Researcher: How does a small helical binder cover a surface where aromatic and aliphatic side chains lie among charged ones, many of them arginines? The target is an HTH merR-type domain-containing protein from Cyanophyceae, and the binder is a 63-residue minibinder.

Target: MTTTTAASSLTTAPTYSYKELIRTLSKRLRRRITKSTLSRWMALALIPPNPTGKPRKYSERDVLKIWFIARAIERNRNATLAQERLIDFLENYPCL

Starting binder: MSEESVRYFYEFFKEELGSPEDNKVVDEFWEAYLRLAEDPNSEELKQEYKDAFDEVINRIKAQ

The two are predicted to dock like this:
Amino acid sequence: MTTTTAASSLTTAPTYSYKELIRTLSKRLRRRITKSTLSRWMALALIPPNPTGKPRKYSERDVLKIWFIARAIERNRNATLAQERLIDFLENYPCL
Amino acid sequence: MSEESVRYFYEFFKEELGSPEDNKVVDEFWEAYLRLAEDPNSEELKQEYKDAFDEVINRIKAQ
């Protein structure tokens, strides 16, 4: 009976490998994603860099943040604005 | 939380979710915000807004 309060759509549990992250984002965005592009999006999404030599796993929250950045940049062609809107989104969604 | 920011999310989500069923969910999110904006200290309305926002996110994830 303890799982009901975990109804939030955005879990922080790391479940995606780097390859799974690229695959999921490529499918959702319907485009091929280069490592350099993904690295730029992750920085804008405020996802900390991994230590050298160790693969990191990513959460559904990370996937959504990156997706949001990518779509917002495409819509507005303005990476600074996209990051500002992401910050607003994160403050609005969890803080209510 | 500014109306400008929430209106941006509303328009963003409407563009991302095209089906009539999903659009109703996005409209409910916007209406939940409007209710909360009139009574910002209501914990019930805060929860309704969060739940409506959650449902929009669920629809995005299901695409």

Modeller: All structures and binding effects here are computer predictions, not bench measurements. Initially, the binder's first helix lays Y8, F9 and F12 around target F68, while E4, E15 and E16 pair with target R85, R75 and R71. Its third helix reaches target S9, L64, W67 and F89. This design begins as the current lead.

Researcher: E4D/F9H/E16Y: keep or toss, binding-wise?

Modeller: Toss; predicted binding worsens. D4 hardly reaches target R85, and Y16 trades the salt bridge with target R71 for packing on R28 and L64. H9 leaves target F68 and hydrogen bonds to D88 and Y93. The pose also shifts, so no single edit can be blamed.

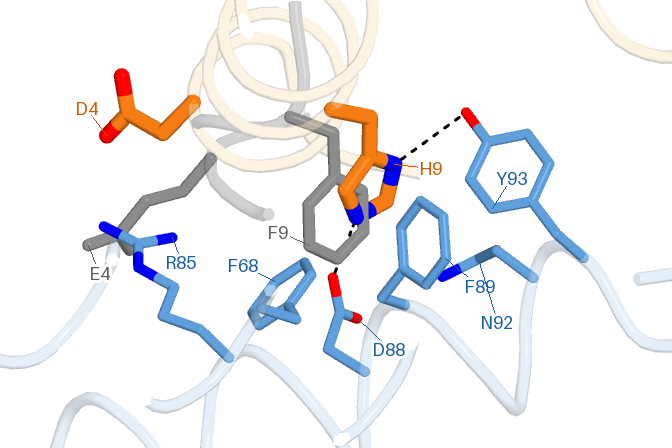
F9H and E4D near target F68, R85, D88 and Y93, with old side chains gray, new ones orange and target residues blue. Dashes in these pictures mark polar contacts in a single prediction; the description keeps to bonds found in a majority of the models.

Researcher: Tell me whether S5F/E11K is predicted to bind better or worse than the current lead.

Modeller: Worse. Binder S5 hydrogen bonds to target D88, whereas F5 can only rest against it. Position 11 has no steady contact either way, though a lysine may be unwelcome near an arginine-rich surface.

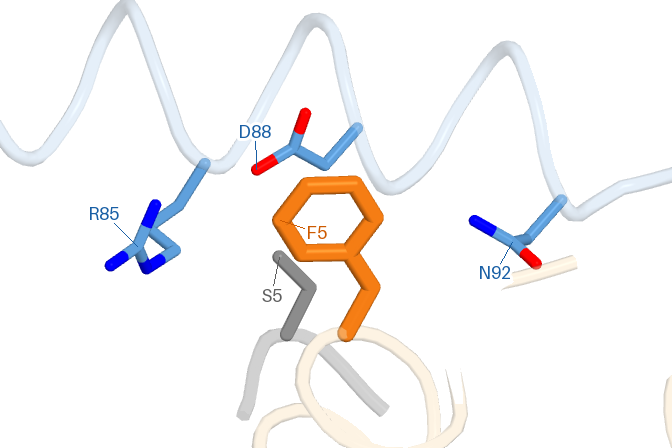
S5F beside target R85, D88 and N92.

Researcher: Relative to the current lead, is Y8F/Y49L/I57L a tighter or a looser binder?

Modeller: Looser, by prediction. F8 still packs on target F68 and R85, but L49 moves from target L96 to Y93. L57 keeps target L64 and loses S9, and binder D54 drops a hydrogen bond to that same serine. The cost may lie in the third helix.

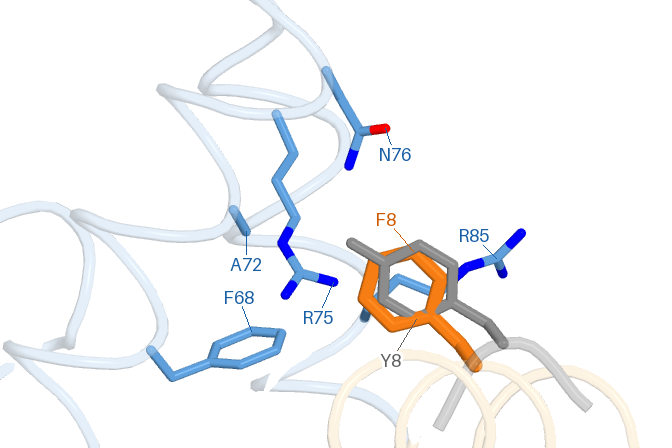
Y8F among target F68, A72, R75 and R85.

Researcher: Could F13Y/D54V boost affinity?

Modeller: No, it is expected to reduce it. Y13, previously without a steady contact, just grazes target F89. Valine cannot replace the side-chain hydrogen bonding of D54 to target S9, and binder I57 loses that serine too. Releasing this target loop is a plausible cause.

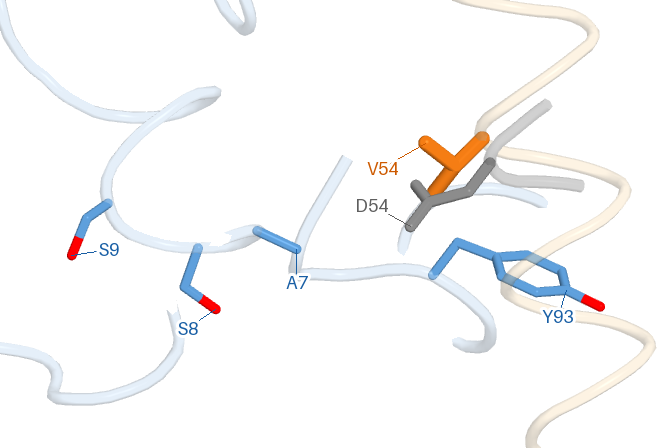
D54V next to target A7, S8 and S9.

Researcher: Does the S5R/Y8R mutant hold on more tightly?

Modeller: Seemingly not; its predicted grip loosens drastically. No reliable pose emerges, so there are no new contacts to read. S5 had bonded to target D88, and Y8 had covered F68 and R85. Removing that ring while bringing positive charges toward the target's arginines may be too much.

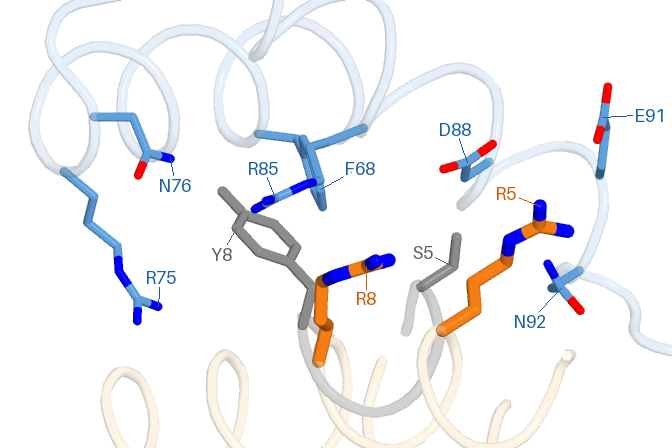
Y8R and S5R with target F68, R75, R85 and D88.

Researcher: Does S5Y/Y49W weaken binding?

Modeller: Yes, the model says it does. Y5 packs on target R85 and D88 but lacks the serine's hydrogen bond, and W49 exchanges target L96 for F89 and Y93. Every replacement of S5 so far has fared poorly, though always alongside another edit.

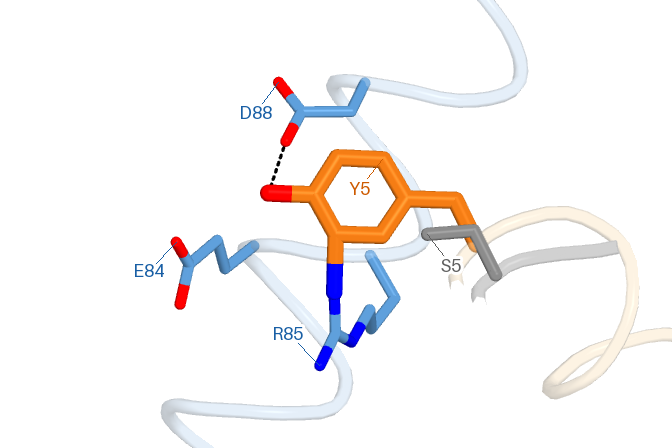
S5Y near target E84, R85 and D88.

Researcher: F9Q: keep or toss?

Modeller: Either; predicted binding is about unchanged, so the current lead stays. Q9 gives up target F68 and R85, keeps F89 and hydrogen bonds to N92. The pose shifts, bringing binder F13 onto target F89, which may compensate. The ring at position 9 looks dispensable.

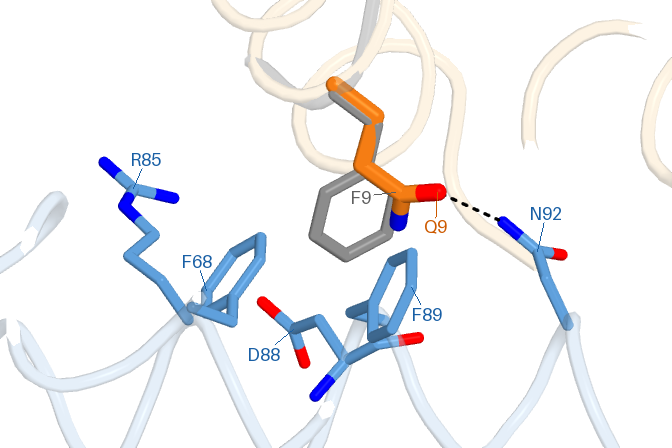
F9Q with target F68, R85, F89 and N92.

Researcher: Tell me whether F12M leaves binding better or worse.

Modeller: Better, as modelled, and this mutant becomes the current lead. M12 retains the phenylalanine's contacts with target W67, F68, R71 and R75. It cedes target A72 to binder Y8, while binder E15 now packs on target R75. A flexible hydrophobic chain probably fits here more easily than a rigid ring, letting its neighbours settle.

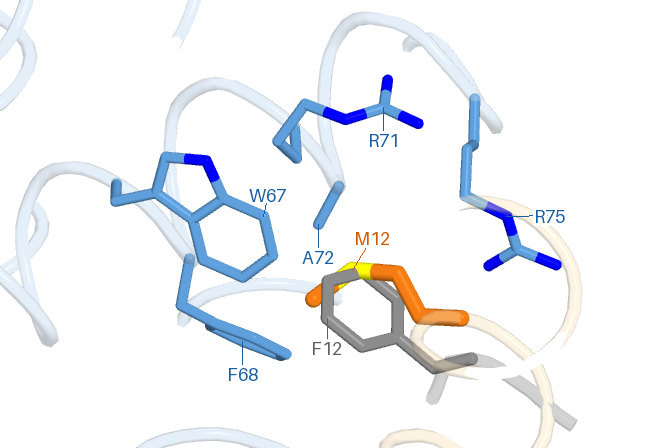
F12M among target W67, F68, R71, A72 and R75.

Researcher: Is F9L/Y49F/K61W tighter or looser than that?

Modeller: Tighter, in the prediction, so all three edits carry forward. K61 had a salt bridge to target E60 but sat close to the like-charged R28. W61 instead packs on target R28, L64 and W67. L9 keeps target F68 and F89 while losing R85 and L86, and F49 shifts from target Y93 and P94 to F89 and Y93. Replacing repulsion with broad packing is an attractive explanation, but the edits' shares cannot be separated.

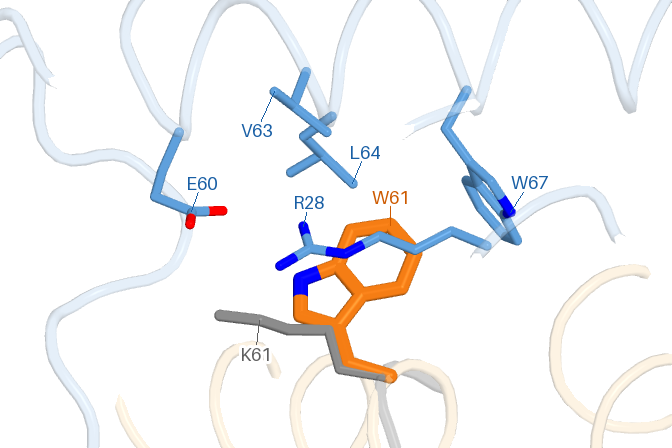
K61W beside target R28, E60, L64 and W67.

Researcher: Could L9V/F53L/D54A raise affinity?

Modeller: No, the prediction is that it falls. V9 still meets target F68 and F89. L53 keeps target L10 and F89 but exchanges L64 for Y93, and A54 loses the hydrogen bonds to target S9. All three side chains shrink, and that loop again loses its polar partner, so several causes are possible.

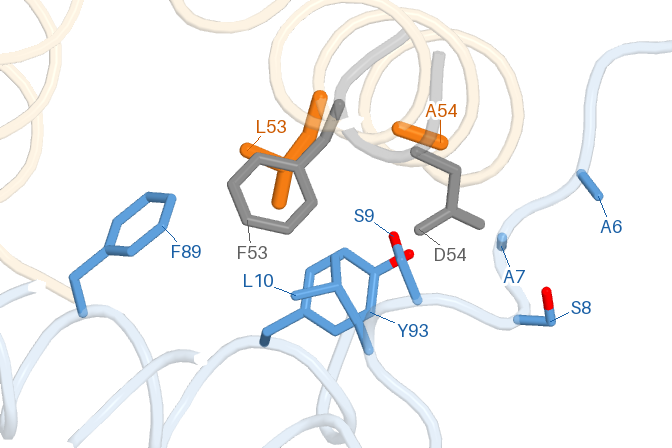
F53L and D54A near target S9, L10, F89 and Y93.

Researcher: Does E4K hold the target more tightly?

Modeller: Seemingly not; its computed grip stays similar, and the edit is not adopted. The salt bridge to target R85 gives way to packing between like charges, and binder S5 gains target F89. Tolerating a charge reversal suggests that this bridge contributes little.

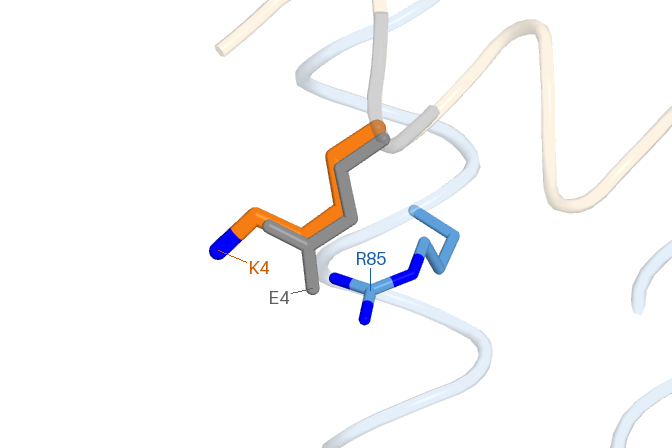
E4K facing target R85.

Researcher: Does M1S/E38D weaken binding?

Modeller: No, it is predicted to strengthen it, and both edits join the current lead. M1 packed on target N92 and Y93, whereas S1 only brushes D88. Position 38 has no steady contact before or after. Elsewhere, binder S5 gains target F89, L9 gains L86, and M12 makes a backbone hydrogen bond with R75. The first helix may seat better, but the edited residues' own contacts don't explain the gain.

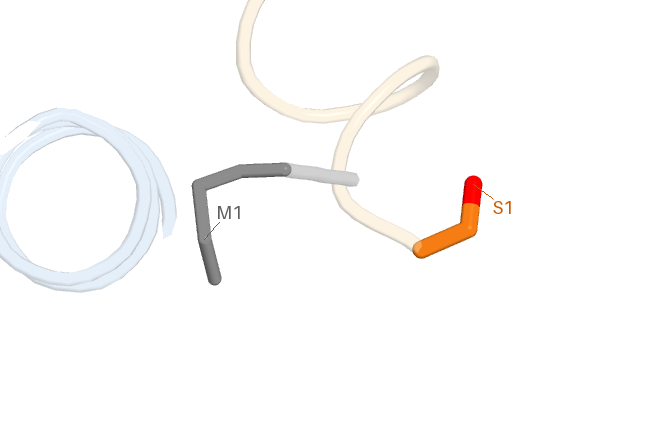
M1S, with the old binder laid onto the new pose and no target residue close enough to draw.

Researcher: F29L: keep or toss?

Modeller: Toss; modelled binding worsens. From the binder's second helix, F29 reaches target F89, and leucine makes no steady contact. Binder L9 also loses target L86, while Y8 slides from target L81 and A82 toward A72 and N76. The ring may help support the first helix's position.

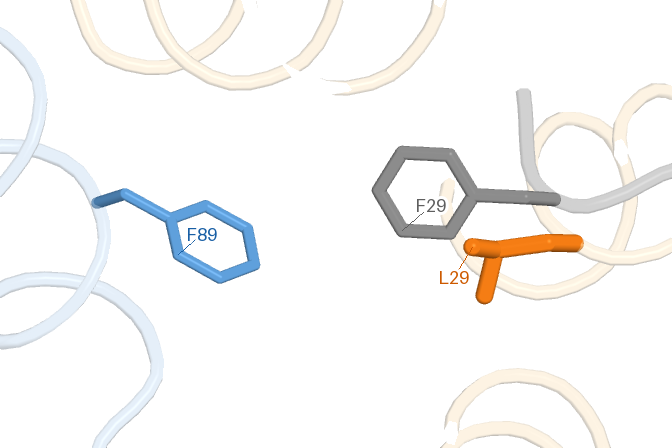
F29L and target F89.

Researcher: Tell me whether E4F binds better or worse than the current lead.

Modeller: Far worse, by prediction. F4 scarcely contacts target R85, binder S5 loses that arginine, and Y8 again leaves target L81 and A82. Since lysine was tolerated, the missing salt bridge is unlikely to be the whole reason. A bulky ring with little to pack against may unsettle this end of the helix.

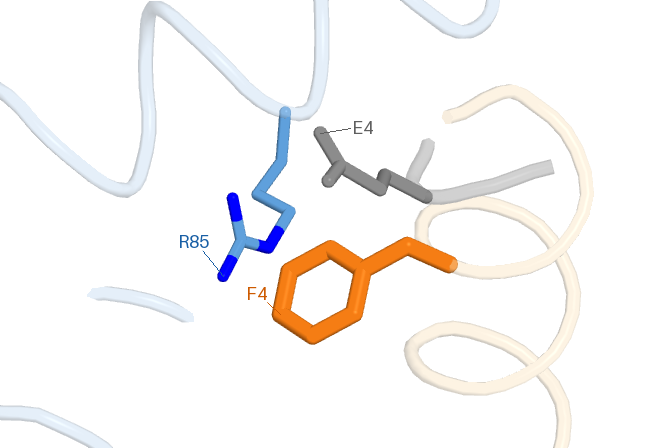
E4F beside target R85.

Researcher: And is E4A/Y8F tighter or looser?

Modeller: Neither; predicted affinity roughly matches the current lead, which stays. A4 loses the bridge to target R85, while F8 keeps the tyrosine's packing on target F68, L81, A82 and R85. Unless the effects cancel, neither the acid at position 4 nor the hydroxyl at position 8 matters much.

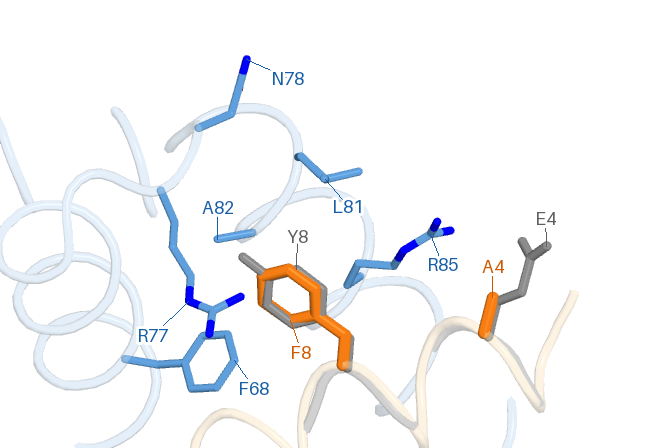
Y8F and E4A with target F68, L81, A82 and R85.

Researcher: Could F49W boost affinity?

Modeller: No, it likely reduces it in the model. F49 fits against target F89, Y93 and L96, whereas W49 keeps Y93, picks up P94 and loses the others. Binder E4 and S5 also lose contacts with target R85. The larger ring seems to fit poorly here, consistent with the earlier mutant containing Y49W.

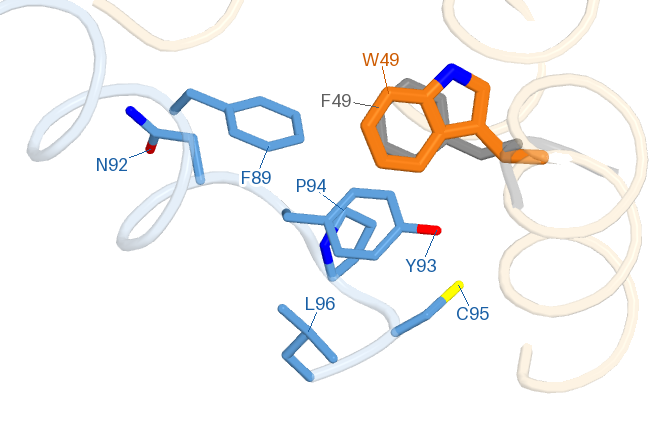
F49W among target F89, Y93, P94 and L96.

Researcher: Does V6Y hold on more tightly?

Modeller: Seemingly not; its predicted grip loosens. Y6 keeps the valine's contacts with target F89 and Y93, adding C95 and a hydrogen bond to the Y93 backbone. However, binder E4 loses its bridge to target R85, and Y8 leaves target L81 and A82. The extra bulk may gain local contacts by displacing the helix.

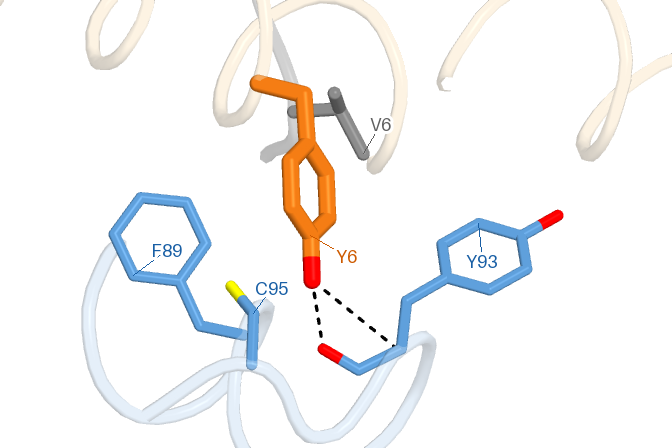
V6Y near target F89, Y93 and C95.

Researcher: Which design comes out best overall?

Modeller: The one carrying M1S/F9L/F12M/E38D/Y49F/K61W. It is predicted to bind far better than the start, with a confidently modelled interface.

Its sequence: SSEESVRYLYEMFKEELGSPEDNKVVDEFWEAYLRLADDPNSEELKQEFKDAFDEVINRIWAQ

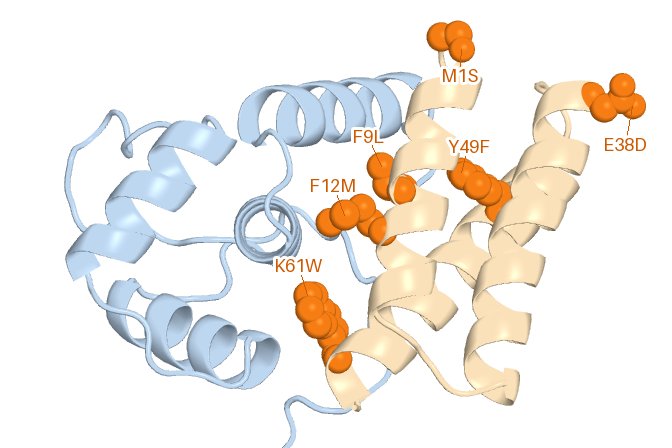
The final complex, with the target pale blue, the binder pale orange and side chains that differ from the start as orange spheres.

Researcher: So what does this target want from a binder?

Modeller: The predictions favor well-fitted hydrophobic side chains across target W67, F68, F89 and Y93. On the binder's first helix, that means tyrosine or phenylalanine at 8, methionine at 12 and a compact valine at 6. Leucine suits 9, although glutamine matched the original phenylalanine there. Phenylalanines at 29, 49 and 53 gather around target F89, and tryptophan at 61 covers target R28, L64 and W67.

Around that core, the best design retains binder S5 for target D88, D54 for target S9, and E15 and E16 for target R71, R75 and R77. Evidence for S5, E16 and D54 comes from combined edits, as does that for L9, F53 and W61, while E15 is untested.

The predictions disfavor phenylalanine at 4, tyrosine at 6, leucine at 29, tryptophan at 49, and arginines at 5 and 8 together. They also suggest that the salt bridge at 4 is optional, and that an added contact is a poor bargain when it moves the first helix out of place.